Researcher: The target is a pyridoxamine 5'-phosphate oxidase N-terminal domain-containing protein from Eubacteriales.

Target sequence: MEKIIKFLKDNPTFYFATIEGDEPKIRPLGFFMEYNGRLYFGIGKHKKSYKQITENPNVEICTANDEGQWIRISGVVEFDNSEETMAKAFETMPMLKNIYNNKSGLTLGNFYLKNGIAEIMDMKGNFEKITF

Starting minibinder sequence: GEEEEDAMLAEFFSEFTVEELLLFFVALWQLDEPLSPGEEEAIVEQFRIMKEAGPDGEESRRVRRRAYRKLLDLFHEAQ

Structure prediction before any mutation:
């Protein structure tokens, strides 16, 4: 887990892939946190991507660094919209409160990944696999 | 709190380029439409002001907080 968190912190924009029917969909995201030994993300409940992961929870994340390495993270979405998790999300990234609040009327949907697999690779064929 | 958020912003802005910051904020806000050239220019200017303010001192914190509030207003309007 430690290597996964460091990679995401060092590369704050990551690309989050979802499925709509049988088509892949992808967009940049910026929020993640480690909480209770799990890797959490958040998507606004009003977004198409939120509906997509509700209907098909299989997802993948990808990002690369400037050292010729990249990470792929796959897993199965498990929603956790508890007040405790929401409070932790806002504590971790206070900027989210500027987006998700009573004035905007928008609500953040929090989730973590089950059956997580992270793969770190480079251009020389080196490979590391981390399950979580 | 506000002091913890300010310290985090100062560190974050010092670590990343203006281009990286722009992509991150667009990603965080999940905008549905591209920014107009005027919107982008205004947002980029606030990023530059925040980076140039530096991390330390009451004046730097004041400048950074003002730029950050304007930045948030610009993204709210682009939303």
């Amino acid at each position: 887990m430690e290597k996964i968190i460091k990679f995401l912190k060092d590369n704050p924009t990551f690309y989050f892939a979802t499925i709509e029917g049988d088509e892949p969909k992808i967009r940049p995201l910026g929020f993640f946190m480690e909480y209770n030994g799990r890797l959490y993300f958040g998507i606004g409940k009003h977004k198409k991507s939120y509906k997509q992961i509700t209907e098909n929870p299989n997802v993948e994340i990808c990002t690369a660094n400037d050292e010729g390495q990249w990470i792929r993270i796959s897993g199965v979405v498990e929603f956790d919209n508890s007040e405790e998790t929401m409070a932790k999300a806002f504590e971790t990234m206070p900027m989210l409160k500027n987006i998700y609040n009573n004035k905007s009327g928008l609500t953040l949907g929090n989730f973590y990944l089950k059956n997580g697999i992270a793969e770190i690779m480079d251009m020389k064929g080196n490979f590391e696999k981390i399950t979580f | 709190g506000e002091e913890e958020e300010d310290a985090m912003l100062a560190e974050f802005f010092s670590e990343f380029t203006v281009e990286e910051l722009l992509l991150f904020f667009v990603a965080l806000w999940q905008l549905d439409e591209p920014l107009s050239p005027g919107e982008e220019e205004a947002i980029v200017e606030q990023f530059r002001i925040m980076k140039e303010a530096g991390p330390d001192g009451e004046e730097s914190r004041r400048v950074r907080r003002r730029a950050y509030r304007k930045l948030l207003d610009l993204f709210h309007e682009a939303q």

All structures and binding effects discussed here are computed predictions rather than measurements.

What does F24->V + Q30->D do to the binder?

Modeller: It is predicted to destabilize the complex severely. Binder F24, in helix 2, rests against target P12, G30, M93 and M95. Binder Q30, in the following loop, contacts target L29 and hydrogen-bonds through its backbone to target K47. The variant cannot be placed reliably on the target. Both side chains get shorter, which may cost packing, but their effects cannot be separated. The starting design remains the baseline.

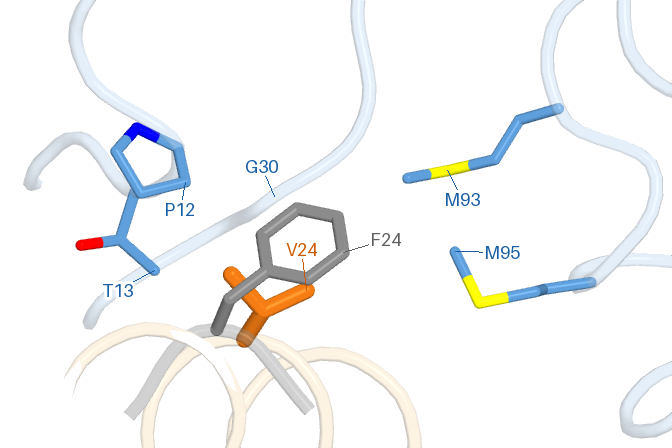
Binder F24->V beside target P12, T13, G30, M93 and M95, with the old side chain gray, the new one orange and target residues blue. Here and below, any dashes link polar atoms that lie close in one sampled model; some don't hold up in repeat predictions, and the text doesn't count them.

Researcher: What about F47->I in binder helix 3?

Modeller: The modelled interaction gets stronger, and this becomes the baseline. Neither phenylalanine nor isoleucine keeps a steady contact with the target here, so the contacts do not explain the gain.

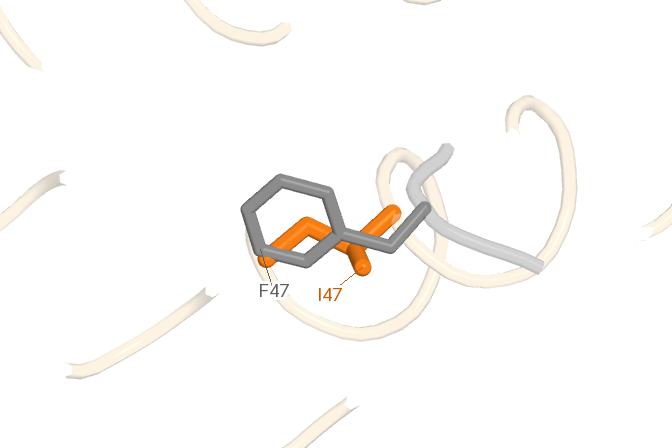
Binder F47->I, with no target residue near enough to be drawn.

Researcher: How does E39->Q + L72->S fare?

Modeller: It is predicted to be beneficial, and both mutations carry forward. Binder position 39, in helix 3, has no lasting target contact before or after. In helix 4, L72 lies against target N98, which the smaller serine only grazes. Meanwhile binder W29 and Y68 gain packing against that asparagine, and binder E5 forms a salt bridge with target K97. These gains may account for the result, though neither mutation can be credited alone.

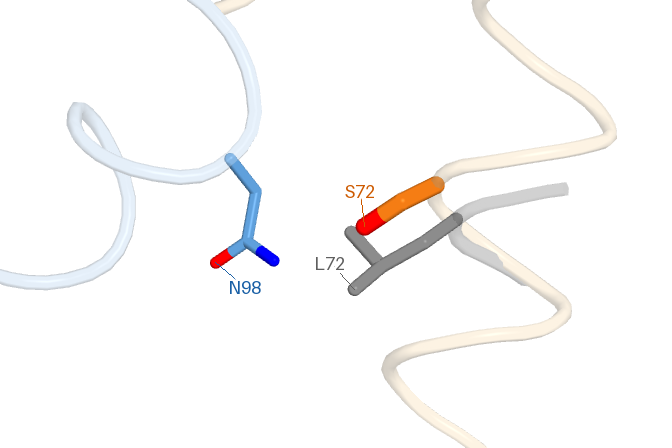
Binder L72->S beside target N98.

Researcher: And L9->I in binder helix 1?

Modeller: It is predicted to stabilize the complex and joins the baseline. Both isomers contact target M95. Elsewhere, binder Q30 gains packing against target K47 and loses a hydrogen bond to the backbone of target G42. Isoleucine's branching may suit the methionine better, but the contacts give no clear reason.

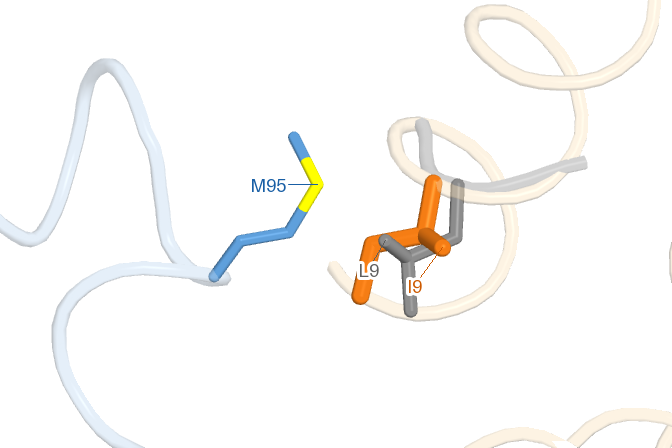
Binder L9->I beside target M95.

Researcher: What happens with the charge reversal E15->R in the same helix?

Modeller: It is predicted to be neutral, so the baseline keeps E15. The glutamate has no steady partner on the target, whereas arginine forms a salt bridge with target D10 and a hydrogen bond to the backbone of target K9. These bonds may only just repay the cost of shedding water and immobilizing a long side chain.

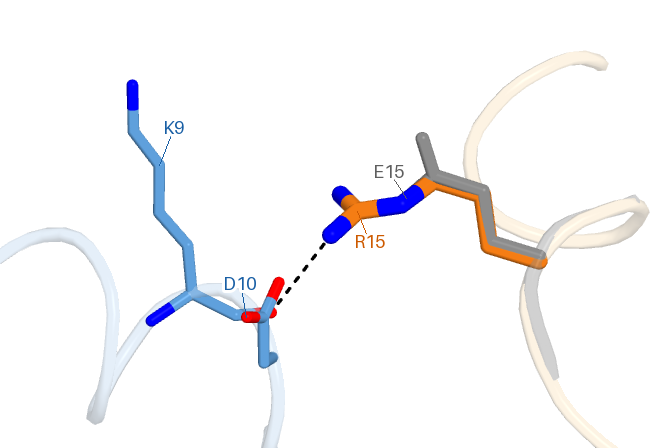
Binder E15->R beside target K9 and D10.

Researcher: What does A27->G + W29->F do in binder helix 2?

Modeller: The modelled interaction gets much weaker, and the pair is dropped. Alanine nestles against target P28 and L29, while glycine gives that up and makes a backbone-to-backbone hydrogen bond with target G30. Tryptophan covers target N98 and I99, but phenylalanine retains only I99. Binder L28 also loses target G30, F31 and M93. Despite new contacts from binder Q30 and Y68, the lost packing seems to dominate. Glycine may also loosen the helix, but either mutation could be responsible.

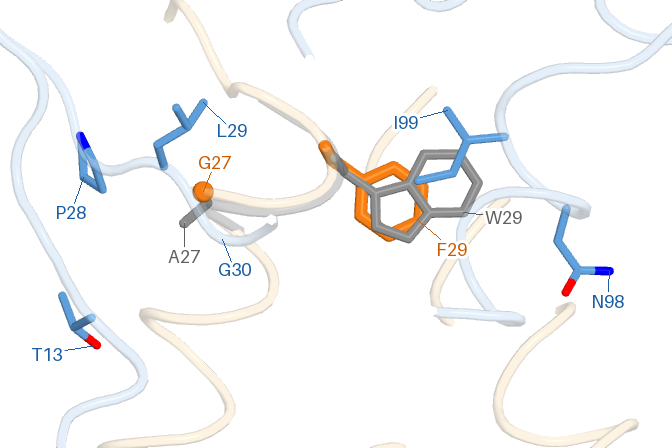
Binder A27->G + W29->F among target T13, P28, L29, G30, N98 and I99.

Researcher: How about M8->A + D56->S?

Modeller: That variant is predicted to be strongly deleterious, and the baseline stands. Binder M8, in helix 1, leans on target P94, a contact alanine does not maintain. Binder loop position 56 holds no steady target contact with either residue. Binder E5 loses its salt bridge to target K97, and binder I9 and F12 come away from target M95, although binder Q30 and Y68 gain hydrogen bonds to the target backbone. This suggests that helix 1 loses its grip, but M8->A is not tested alone.

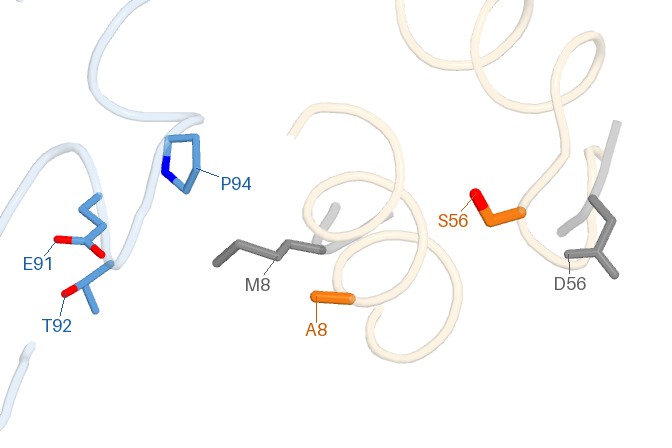
The binder variant M8->A + D56->S, shown with target E91, T92 and P94.

Researcher: What does F24->L do as a single mutation?

Modeller: It is predicted to destabilize the complex greatly, so F24 stays. Leucine still meets target P12 and G30, but the contacts with target M93 and M95 disappear, as does the hydrogen bond from this residue's backbone to target T13. Binder L28 also loses target L96 and I99. Aromatic rings often pack well against methionine, and a smaller aliphatic group apparently cannot span this patch. That reading also fits the earlier variant containing valine here.

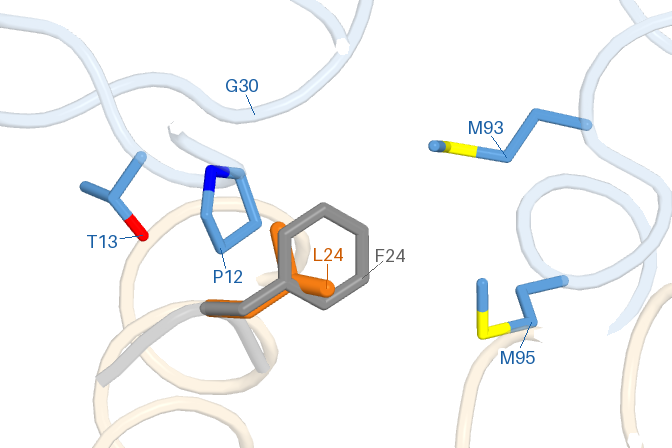
Binder F24->L beside target P12, T13, G30, M93 and M95.

Researcher: And L28->M + Q30->V?

Modeller: The modelled interaction becomes far weaker, and neither mutation is kept. In the baseline, L28 projects from helix 2 into a largely nonpolar patch formed by target G30, F31, M93, M95, L96 and I99. Binder Q30 lies against target L29 and K47, hydrogen-bonds to the backbone of target G44, and bonds to K47 through its own backbone. The variant has no dependable bound arrangement. Methionine changes the shape offered to the patch and valine removes a polar amide, so either could matter.

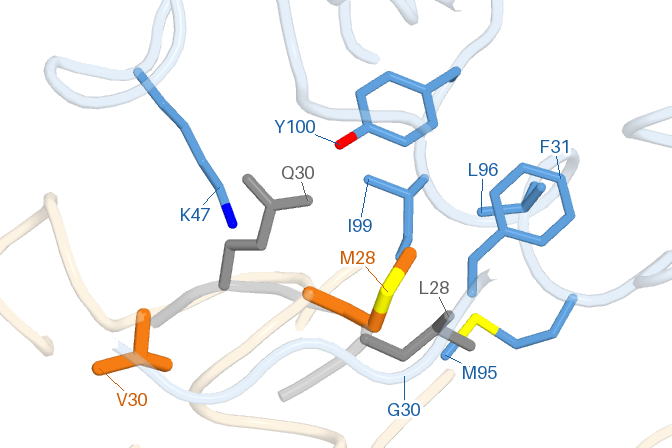
Binder L28->M + Q30->V among target G30, F31, K47, M95, L96, I99 and Y100.

Researcher: What comes of A27->I + H76->Q?

Modeller: It is predicted to be highly deleterious, leaving the baseline unchanged. Isoleucine keeps alanine's contacts with target P28 and L29 and adds target T13. However, binder L23 loses T13, binder L28 loses target G30, and binder I9 loses target M95. In binder helix 4, H76 only brushes target S104, and glutamine brushes target N98 and S104. The bulkier residue at 27 may wedge its neighbours away, though this pair does not isolate that effect.

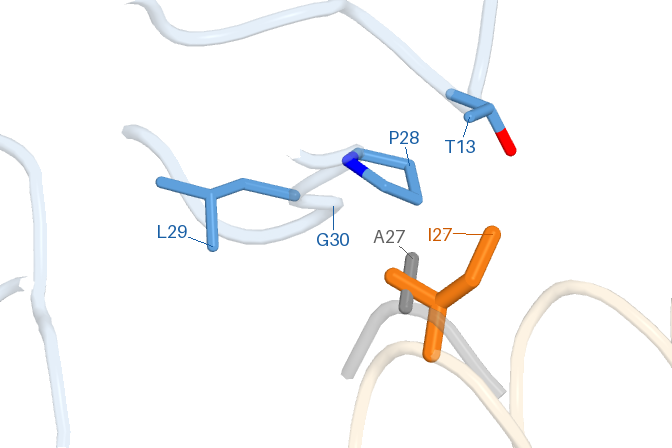
Binder A27->I beside target T13, P28, L29 and G30.

Researcher: How does D32->E fare, in the binder loop after helix 2?

Modeller: The modelled interaction is essentially unchanged, and D32 is retained. Aspartate forms a salt bridge with target K47, while the longer glutamate makes only glancing contact with target K47 and K48. A hydrogen bond to target N98 also passes from binder Y68 to binder S72. That particular salt bridge therefore seems dispensable, at least when the residue remains acidic.

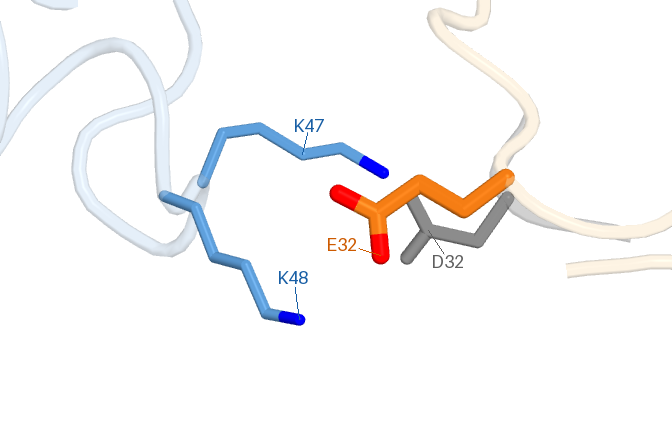
Binder D32->E beside target K47 and K48.

Researcher: What about Q30->W in that loop?

Modeller: It is predicted to destabilize the complex sharply and is not adopted. Glutamine combines packing against target L29 and K47 with hydrogen bonds to target G44 and K47. With tryptophan, the binder's placement is too uncertain to describe contacts. The large, rigid ring may not fit where the slender amide does.

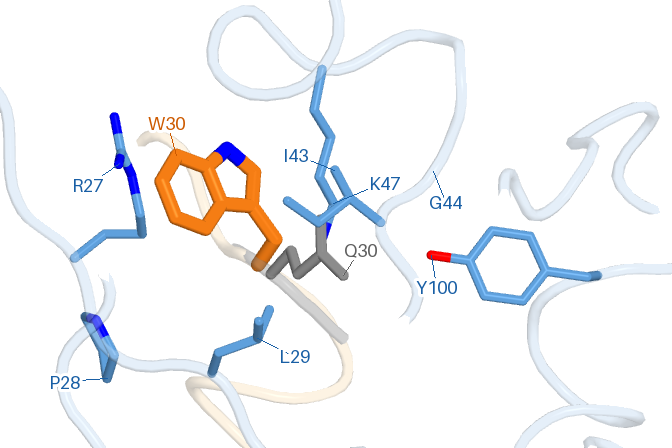
Binder Q30->W among target R27, P28, L29, I43, G44, K47 and Y100.

Researcher: And Q79->L, at the binder's C-terminus?

Modeller: This one is predicted to be neutral, and the baseline keeps Q79. Both residues merely skim target L106, so leucine probably buries little extra surface. Binder D73 gains a salt bridge with target K103 and binder H76 settles against the same lysine, while binder L28 loses target M95. Those shifts may offset one another.

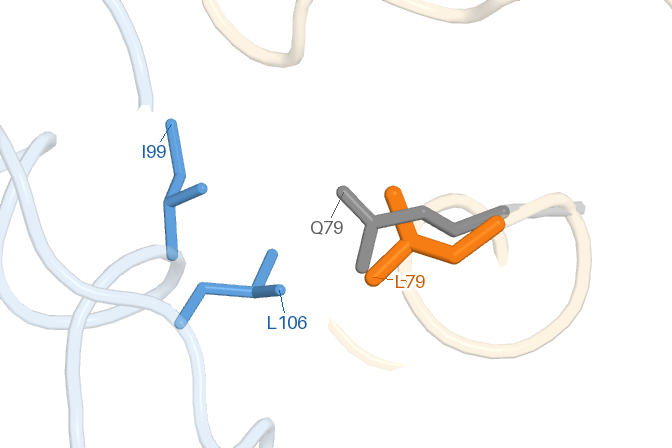
Binder Q79->L near target I99 and L106.

Researcher: What does D32->W do?

Modeller: The modelled interaction weakens drastically, so aspartate stays. Tryptophan cannot replace the salt bridge to target K47, and no trustworthy bound structure emerges. Since glutamate also loses that bridge yet is tolerated, the likelier cause is the ring's bulk, the loss of negative charge near the target lysines, or both.

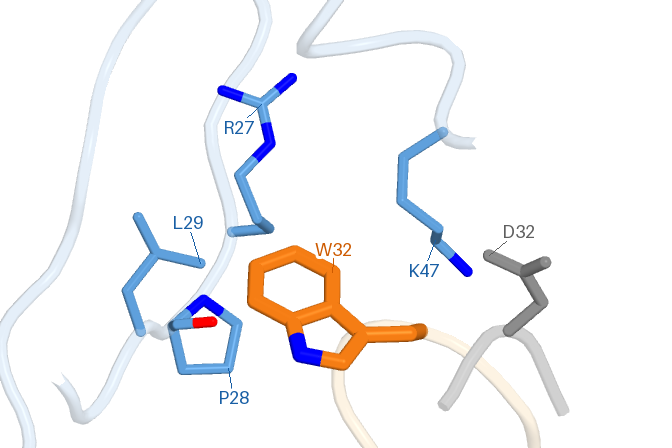
Binder D32->W, laid onto the earlier design's pose, with target R27, P28, L29 and K47.

Researcher: How about Q30->G?

Modeller: It is predicted to be strongly deleterious and is discarded. Of glutamine's packing and hydrogen bonds, only a faint contact with target K47 remains. Nearby, binder L28 loses target G30, F31 and M95. Both removing and enlarging the side chain hurt, suggesting that glutamine's length and polarity help seat the loop and the end of helix 2. The paired variants containing aspartate or valine here are consistent with that.

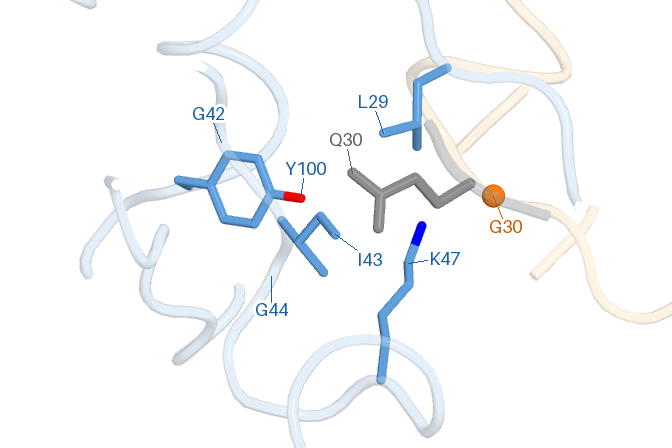
Binder Q30->G among target L29, G42, I43, G44, K47 and Y100.

Researcher: What happens with L23->R + S72->V?

Modeller: The pair is predicted to stabilize the complex and becomes the baseline. Binder L23, in helix 2, sits against target T13, which arginine hardly reaches. In helix 4, binder S72 has by now settled against target N98, and valine keeps that contact. Valine offers more nonpolar surface, and arginine may suit a partly exposed position, but the contacts neither explain the gain nor show which mutation supplies it.

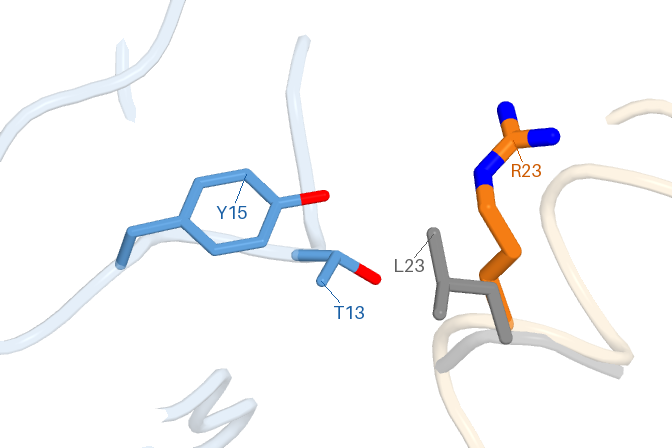
Binder L23->R beside target T13 and Y15.

Researcher: Which design is best overall?

Modeller: That last variant, whose predicted interaction is far stronger than the starting design's and whose interface is modelled with confidence. Relative to the start it carries L9->I + L23->R + E39->Q + F47->I + L72->V, with position 72 changing by way of serine.

Final sequence: GEEEEDAMIAEFFSEFTVEELLRFFVALWQLDEPLSPGQEEAIVEQIRIMKEAGPDGEESRRVRRRAYRKLVDLFHEAQ

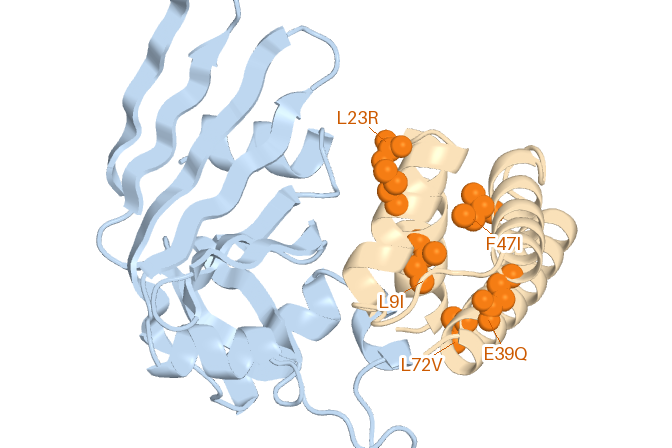
The whole final complex, with the target pale blue, the binder pale orange and side chains that differ from the start as orange spheres.

Researcher: What does this target want from a binder?

Modeller: The predictions favor a closely fitted hydrophobic face on binder helix 2. Aromatic F24 spans target P12, G30, M93 and M95, and small A27 fits against target P28 and L29. Aliphatic L28 fills the patch around target F31, L96 and I99, and the broad ring of W29 covers target N98 and I99. The evidence for binder positions 27 to 29 comes from contacts and paired mutations, so it is less direct than for F24.

In the following binder loop, they favor glutamine at 30 and an acidic residue at 32, both near target K47. Helix 1 adds nonpolar M8, I9 and F12 along target P94 and M95, with binder E5 pairing with target K97. Helix 4 brings Y68 and V72 against target N98.

The predictions argue against a smaller aliphatic residue at binder position 24, replacing Q30, or placing a bulky aromatic at 32. They also caution against changes that sacrifice packing in helices 1 and 2, since extra salt bridges and hydrogen bonds do not reliably bring a predicted gain.